# Reshaping a nanobody against a Mor domain protein

The target is a Mor transcription activator domain-containing protein from Hymenobacter, possibly just one domain of it. The binding site is mostly helical, with an adjoining loop, and mixes hydrophobic and charged side chains.

Target sequence: MKVIDILNQLDEKGQLVALYRSGCINVRTYAYRDVYLRWQTLRASMRYYEDNAGAVRQVAAEMEISVPSVYRAIAGMEKTTEA

Starting nanobody: QVQLVESGGGLVQAGGSLRLSCAASGRRFILTAYGWFRQAPGKEREIVGAIMWFSSFAYYADSVRGRVTISRDYAQNTVYLQMNSLKPEDTAVYYCAARSKIPFTPEELREEYFYWGQGTQVTVSS

In silico complex, binder last:
């Protein structure tokens, strides 16, 4: 199960905010999730269809972060773990 | 140029509710986080809460938690502050603020905002 799927399931149950309040996750976790969610939206669009790298550059520009930071967010969210 | 316009302020009796709106417009509409702030007479401006745009994660200051909800309408580039169980202590000018750079730290999410609205007055009578 990918990290993004775990985070989304916890969010749907209201448990993600509880993890935030306890200090188990932080603002960076939410930031990486937002980067990933935006990237997924862009790469599904006609403009960035089959252009994952172009979608990455667009996210980086929109959110004022480096391209490597966008790739780190994607890698982190797509990492698989046993649930 | 980004413009933020607050609306929905007014006079309300204690125990009542108000919904404030913050409409964003300008050359870019991708603002990654919005904050609601308030400033009462003779007091320093304080955060009420903040929302991250894409996931709708919201932070709330302890003084208002449980009584306010921040939400957004993605299609209209609008953020809302729903306030319930209002108290005279909630009387203040309420400001919408926003940032384009995604926040990575609590300080960035809670304090570092670069676009500000003009404010809307909320007055809670006893």
């Amino acid at each position: 199960m990918k990290v993004i799927d775990i985070l989304n399931q916890l969010d749907e149950k209201g448990q993600l905010v509880a993890l935030y309040r306890s200090g188990c996750i932080n603002v960076r976790t939410y930031a990486y999730r937002d980067v990933y969610l935006r990237w997924q939206t862009l790469r599904a669009s006609m403009r960035y269809y089959e252009d994952n790298a172009g979608a990455v550059r667009q996210v980086a520009a929109e959110m004022e972060i480096s391209v490597p930071s966008v790739y780190r967010a994607i890698a982190g969210m797509e990492k698989t773990t046993e649930a | 140029q980004v413009q933020l316009v607050e609306s929905g302020g007014g006079l309300v009796q204690a125990g009542g509710s108000l919904r404030l709106s913050c409409a964003a417009s300008g050359r870019r509409f991708i603002l990654t986080a919005y904050g609601w702030f308030r400033q009462a007479p003779g007091k320093e401006r304080e955060i009420v809460g903040a929302i991250m745009w894409f996931s709708s994660f919201a932070y709330y200051a302890d003084s208002v938690r449980g009584r306010v909800t921040i939400s957004r309408d993605y299609a209209q580039n609008t953020v809302y502050l729903q306030m319930n169980s209002l108290k005279p202590e909630d009387t203040a000018v309420y400001y919408c603020a926003a940032r384009s750079k995604i926040p990575f730290t609590p300080e960035e999410l809670r304090e570092e905002y670069f676009y500000w609205g003009q404010g809307t007055q909320v007055t809670v009578s006893s």

The structures and binding effects described here all come from computation, and none is measured. Numbering runs sequentially along each chain, without an antibody scheme. Residues belong to the binder unless marked as the target's. Each variant is built on, and compared with, the working design, meaning the best so far.

## M52L/F57L

What happens when two CDR2 residues become leucine? Predicted affinity falls. M52 lies against target Y30, A31 and D34, whereas L52 reaches only Y30, perhaps because branched leucine is shorter. L57 keeps both of phenylalanine's partners, target Y20 and Y30, though either replacement could contribute. The starting nanobody remains the working design.

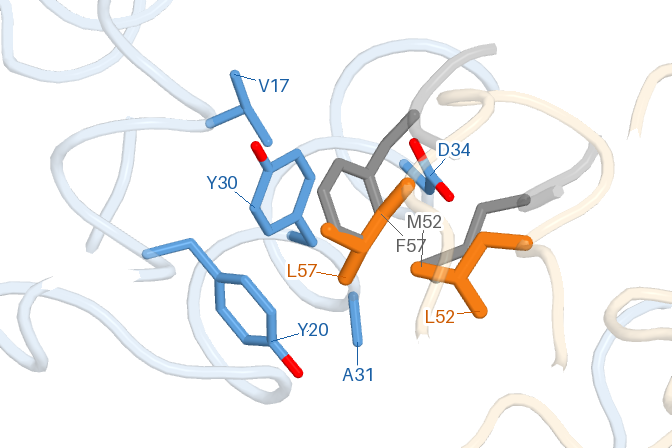
M52L/F57L near target Y20, Y30, A31 and D34, with old side chains gray, new ones orange and target residues blue. In every panel, a dashed line is a polar contact in that particular model; some don't hold up in repeat predictions, and the text doesn't count them.

## T32H/S55K/F57I/S100R

How does the binder fare with two new positive charges, a histidine and an isoleucine? The set is predicted to diminish binding sharply, and no reliable complex emerges. S55 in CDR2 and S100 in CDR3 hydrogen-bond to target D34 and E64. Lysine and arginine complement those acids in charge but may be too long for the space. T32, in CDR1 against target M63, and F57 change too, obscuring the cause.

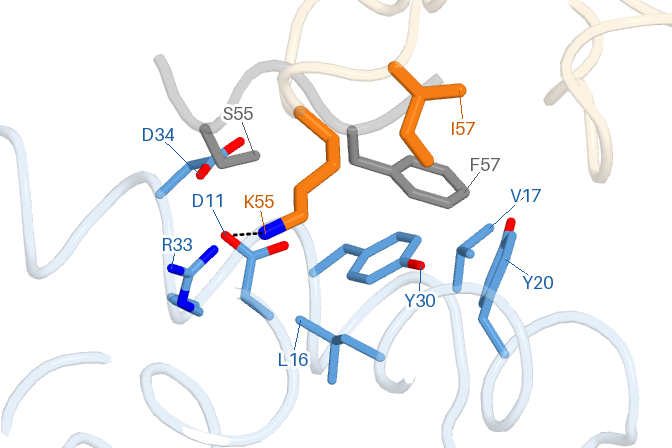
S55K/F57I near target Y20, Y30, R33 and D34.

## S55G/S100Y

What if those serines become glycine and tyrosine? This variant is a far poorer predicted binder, with no dependable placement. Glycine removes the hydroxyl facing target D34, while tyrosine moves the one facing target E64 out onto a large ring. Both hydrogen bonds may need serine's short reach.

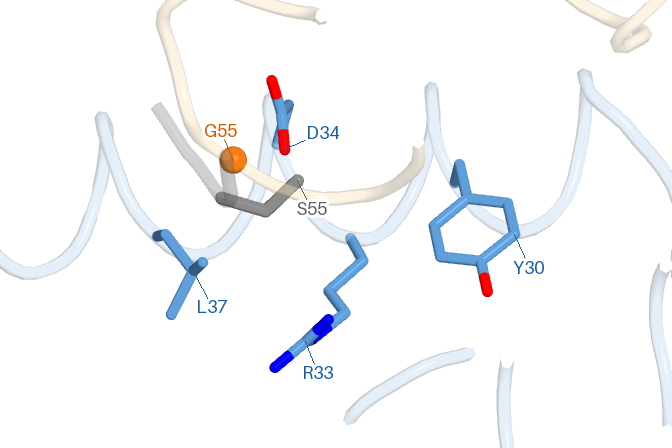
S55G, overlaid on the earlier pose, near target Y30, R33, D34 and L37.

## F54Y/S55K/S100K/K101H

How do lysines at both serine positions work alongside tyrosine and histidine? Predicted affinity falls steeply, and the pose becomes uncertain. In the working design, F54 of CDR2 rests against target D34, R38 and M63, and K101 of CDR3 against target E64. Losing both serines is again a plausible cause, though inseparable from the other replacements.

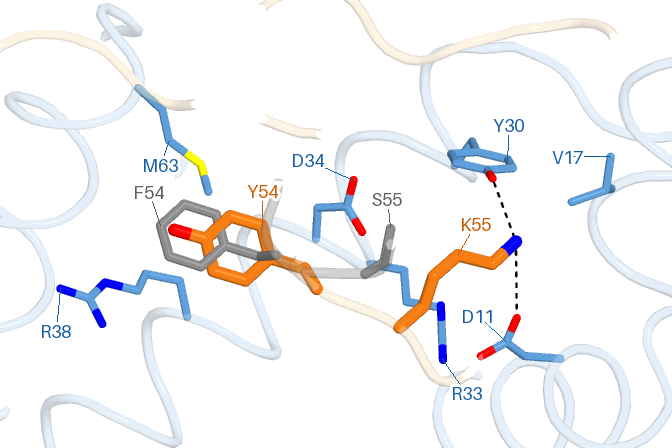
F54Y/S55K near target R33, D34, R38 and M63.

## S100T/K101R/P106S/R110I

What follows from these four replacements within CDR3? They are expected to hurt binding badly. Originally, positions 100 and 101 meet target E64, P106 touches target V27, and R110 hydrogen-bonds to target Y20. None of the new residues holds a stable contact, and the S55 backbone loses its bond to target D34. That distant loss suggests a disturbance extending beyond CDR3.

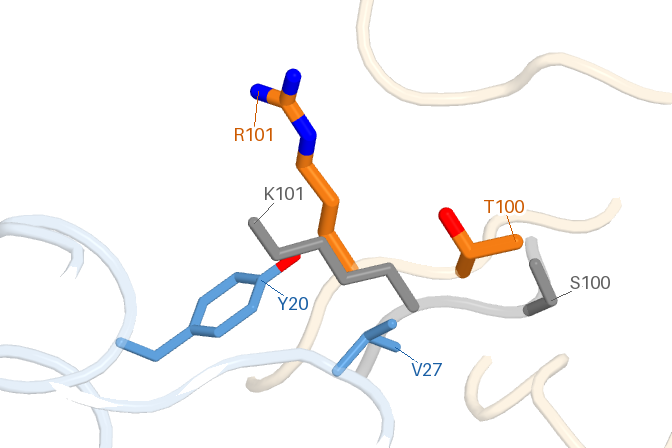
S100T/K101R, with the old binder overlaid on the variant's pose and target Y20 and V27 drawn.

## F57I/F104T

What comes of exchanging two phenylalanines for beta-branched residues? The pair is predicted to impair binding severely, leaving no trustworthy pose. F104 in CDR3 nestles among target R28, A31, Y32 and I65, with a backbone bond to R28. Small, polar threonine may cover that patch poorly, just as isoleucine lacks F57's flat face for the target's tyrosines.

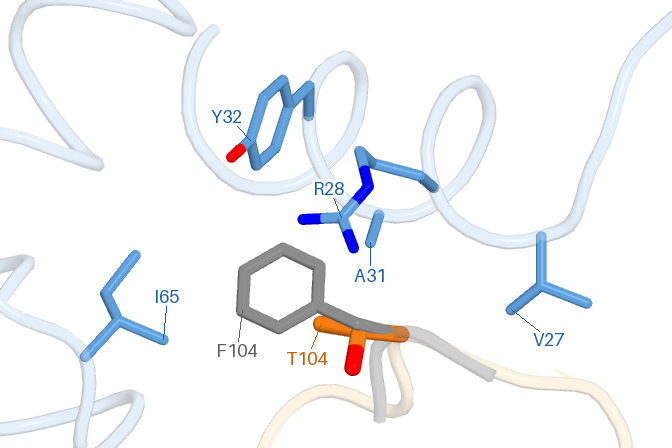
F104T near target V27, R28, A31, Y32 and I65.

## S100R/P103L/F104V/P106G

How does CDR3 respond when both prolines change along with S100 and F104? Predicted affinity drops sharply, with no convincing complex. P103 only grazes target V27 and A31, but proline restricts the backbone, so removing both may loosen the loop. The loss of serine's hydroxyl or valine's short reach could also matter.

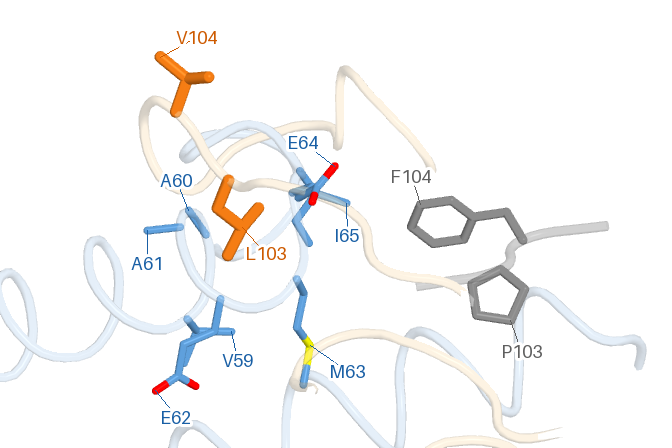
P103L/F104V, overlaid on the earlier pose, near target E62, M63, E64 and I65.

## F54L/K101S

What is the effect of leucine at 54 and serine at 101? The result is a much poorer predicted binder whose position is unresolved. Leucine offers no flat ring to target D34 and R38, and serine lacks lysine's length and positive charge beside target E64. Either could account for the decline.

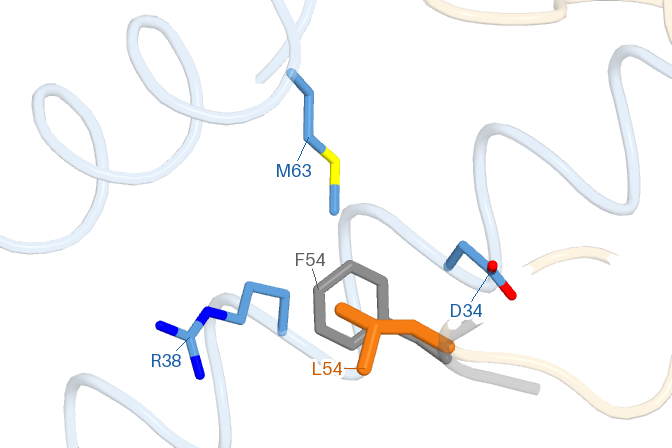
F54L, overlaid on the earlier pose, near target D34, R38 and M63.

## F54I/F57V/P103L/F104I

What if branched aliphatic residues replace three phenylalanines and a proline? This is predicted to diminish binding greatly, and no clear pose remains. All the new side chains are hydrophobic, so shape probably matters as well as greasiness around target D34, Y30 and Y32.

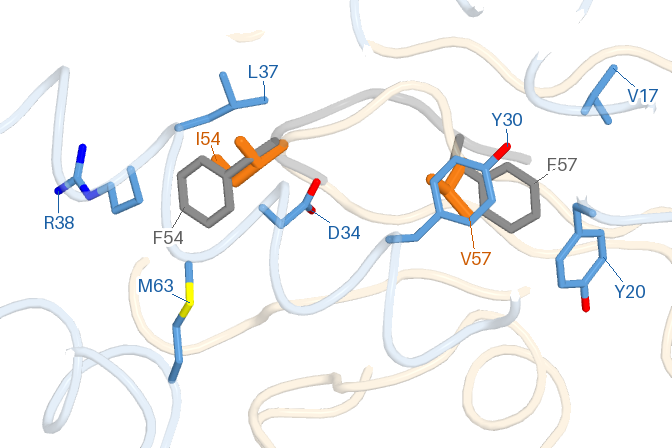
F54I/F57V, overlaid on the earlier pose, near target Y20, Y30, D34 and R38.

## F57Y/K101H/F104Y/R110W

How does an aromatic set perform? It is expected to hurt considerably, and the model cannot place it reliably. The tyrosines add hydroxyls that may be awkward to bury against target Y30 and Y32. Meanwhile, positions 101 and 110, facing target E64 and Y20, trade flexible cations for rings, so the cause stays open.

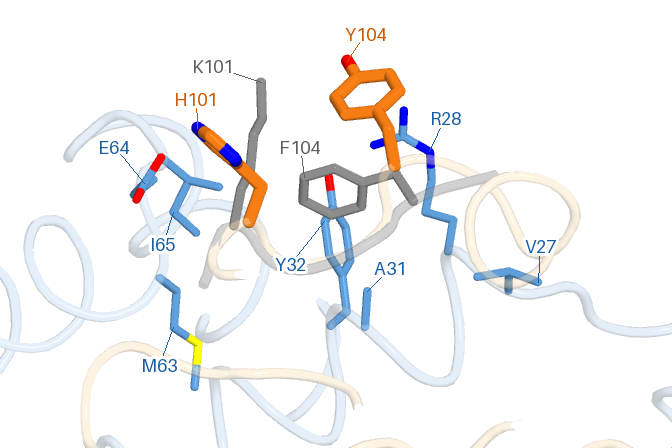
K101H/F104Y, overlaid on the earlier pose, near target R28, Y32, E64 and I65.

## F57M/P103V

What do methionine at 57 and valine at 103 bring? Predicted affinity falls a long way, without a settled binding mode. Flexible methionine may fit target Y20 and Y30 less well than a ring, and valine gives up proline's hold on the CDR3 backbone.

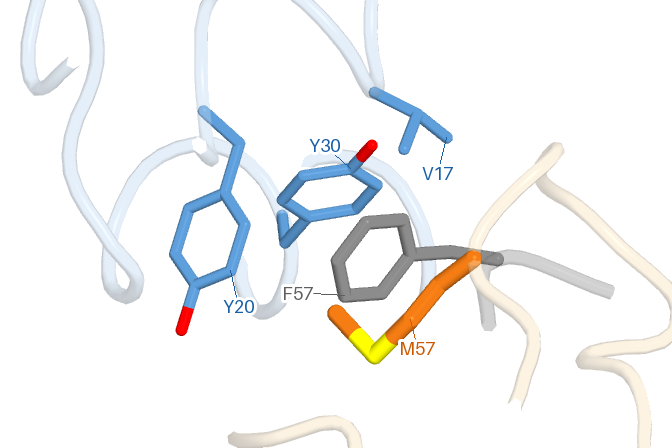
F57M near target V17, Y20 and Y30.

## F57S/I102P

What happens with serine in CDR2 and another proline in CDR3? They are predicted to impair binding heavily, with no credible pose. I102 contacts target A31 and M63 and forms a backbone-to-backbone hydrogen bond with M63. Proline has no amide hydrogen to donate and could disrupt that pairing, while serine removes most of position 57's packing surface.

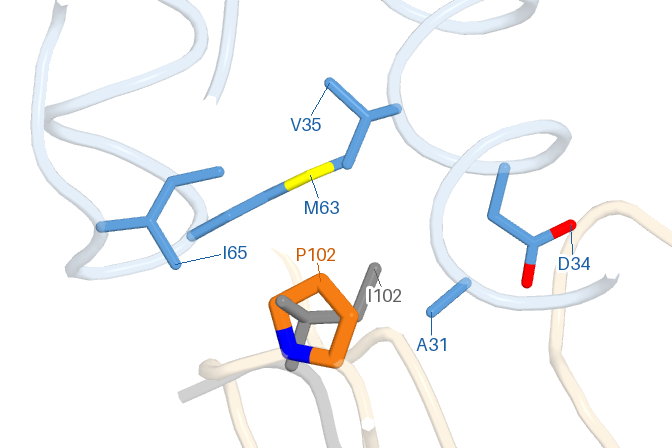
I102P near target A31, D34, M63 and I65.

## F54H/R110K

How do histidine at 54 and lysine at 110 compare with the originals? Predicted affinity rises. H54 keeps the backbone bond to target D34 and its packing against target D34 and R38, but no longer reaches target M63. A smaller, polar ring may suit those charged neighbours.

K110 makes no lasting contact, giving up arginine's bond to target Y20, and F104 loses its backbone bond to target R28. Framework R65 now lies against target R21 despite their like charges. These contacts do not readily explain the gain, and neither replacement is tested alone. Both enter the working design.

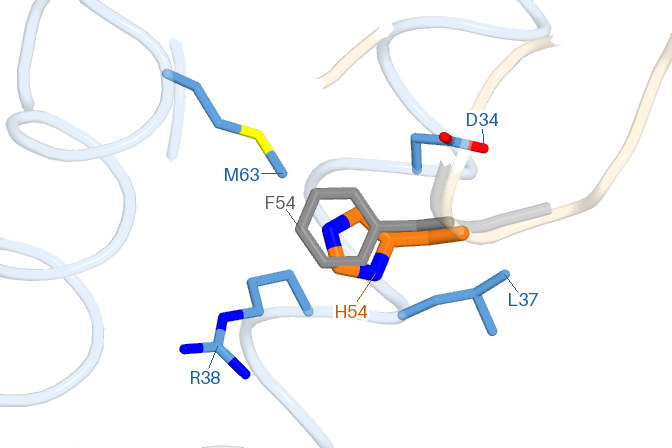
F54H near target D34, L37, R38 and M63.

## T32R/F57E

What comes of placing opposite charges in CDR1 and CDR2? They are predicted to diminish binding greatly, and the nanobody adopts a different pose. R32 exchanges threonine's contact with target M63 for a salt bridge to target D34. E57 pairs with target R21 and still touches target V17, but abandons target Y20 and Y30. The salt bridges apparently cannot make up for the original fit.

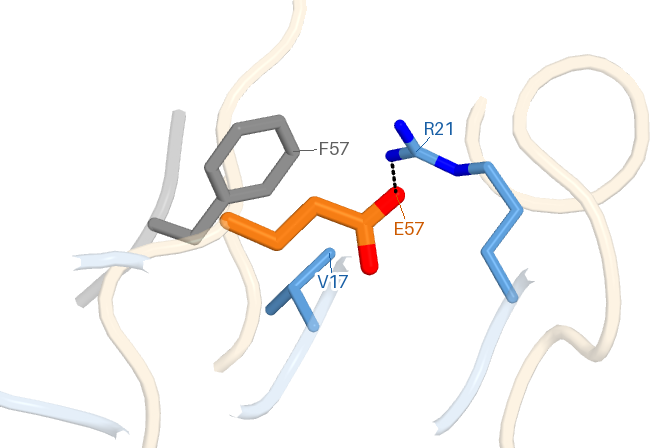
F57E with target V17 and R21, the old binder overlaid on the variant's pose.

## H54D/F57I/K101L/P103R

What if an acid enters CDR2 while CDR3's positive charge shifts along the loop? With F57I included, this is a far poorer predicted binder, lacking a reliable pose. Aspartate at 54 could repel target D34, and leucine at 101 removes a favorable charge near target E64. F57 and P103 are lost too, so repulsion is only one possibility.

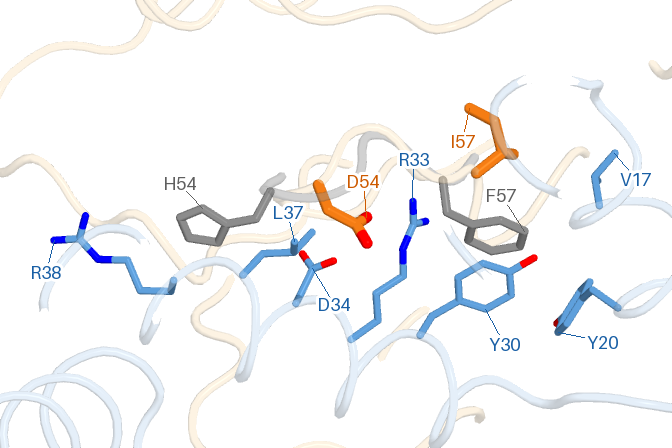
H54D/F57I, overlaid on the earlier pose, near target Y20, Y30, D34 and R38.

## T32S/M52F/F104L/P106E

How does the binder respond to these replacements across all three CDRs? They are predicted to improve binding. P106 touches only target V27, whereas E106 keeps that contact and both packs against and hydrogen-bonds to target Y20. Its carboxylate is a natural acceptor for a tyrosine hydroxyl. F52 retains methionine's partners, target Y30, A31 and D34, with a more rigid surface.

Other contacts shrink. Of phenylalanine's partners, L104 keeps only target Y32, S32 leaves target M63 and just brushes target D34, and F57 parts from target Y20. The new bond may outweigh these losses, but no replacement can be credited individually. All four join the working design.

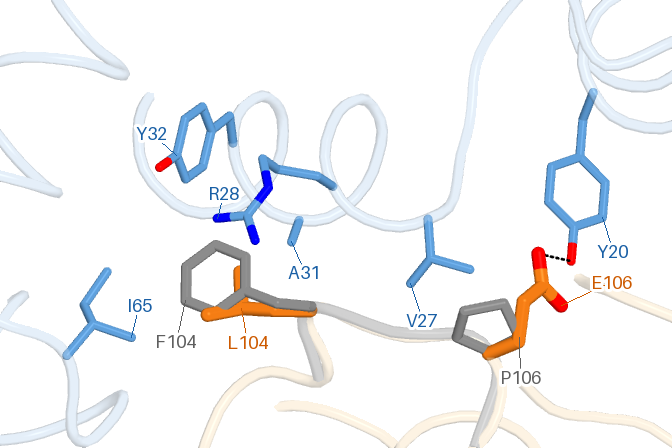
F104L/P106E near target Y20, V27, R28 and Y32.

## S32R/S100G/P103Y/T105L

What follows when three residues grow and S100 becomes glycine? Predicted affinity falls sharply, and the placement is uncertain. S32, P103 and T105 only skim the target, near its D34, A31 and V27, yet may have little room to expand. Glycine also removes the hydroxyl that bonds to target E64.

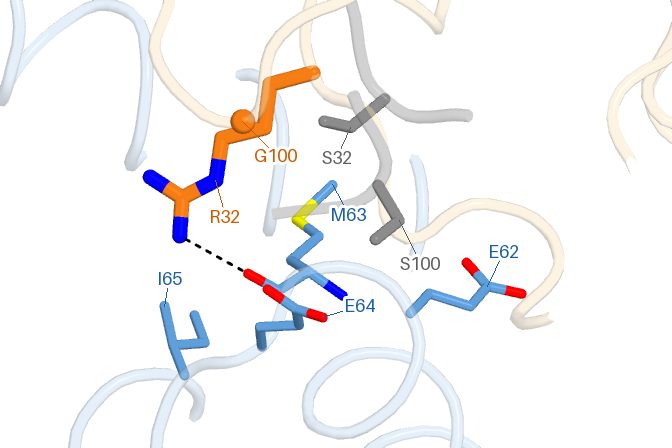
S32R/S100G near target E62, M63, E64 and I65.

## F52W/H54G/Y59F/P103Y

What is the effect of rearranging CDR2's rings and putting tyrosine at 103? The combination is expected to hurt greatly, with no well-defined complex. Tryptophan may crowd target Y30 and A31, while glycine removes the ring against target D34 and R38. Y59, which contacts target Y20, loses its hydroxyl, and CDR3 loses its remaining proline. Their separate effects are unknown.

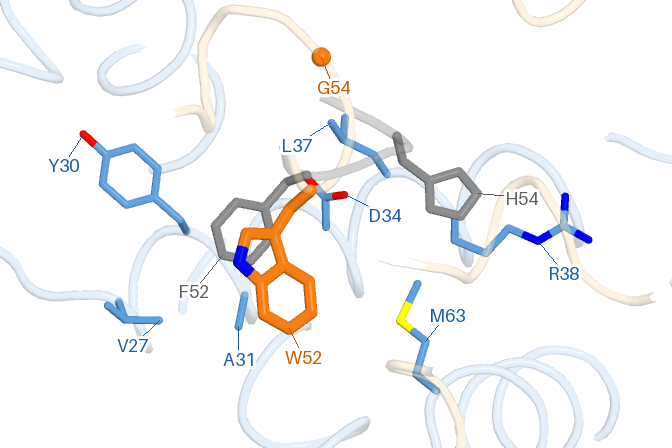
F52W/H54G, overlaid on the earlier pose, near target Y30, A31, D34 and R38.

## What this target wants from a binder

The best design carries T32S/M52F/F54H/F104L/P106E/R110K. It is a far better predicted binder than the start, and its interface is modelled with confidence.

Final nanobody: QVQLVESGGGLVQAGGSLRLSCAASGRRFILSAYGWFRQAPGKEREIVGAIFWHSSFAYYADSVRGRVTISRDYAQNTVYLQMNSLKPEDTAVYYCAARSKIPLTEEELKEEYFYWGQGTQVTVSS

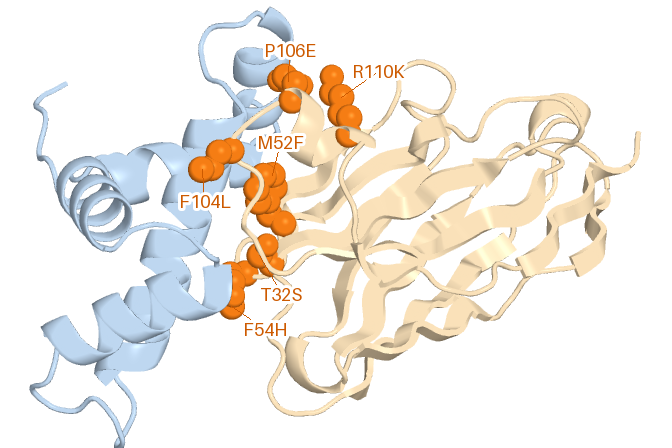
The final complex, with the target pale blue, the binder pale orange and side chains that differ from the start as orange spheres.

In CDR2, the predictions favor phenylalanines at 52 and 57 against target Y30, a compact polar ring at 54, and serine at 55. The backbones of W53, H54 and S55 all hydrogen-bond to target D34. Nearby, Y59 meets target Y20, and framework Y60 and D62 engage target R21, the latter through a salt bridge.

In CDR3, they favor serine at 100 and lysine at 101 beside target E64, and isoleucine at 102, packing against target A31, M63 and I65 and pairing backbones with M63. Proline at 103 may shape the loop. Leucines at 104 and 109 cover target Y32 and V27, and glutamate at 106 bonds to target Y20.

The predictions argue against replacing S55, F57, S100, K101 or P103, putting beta-branched residues at 104, or adding charges simply because an opposite charge lies nearby. Since every variant combines replacements, these preferences remain inferences about the individual positions.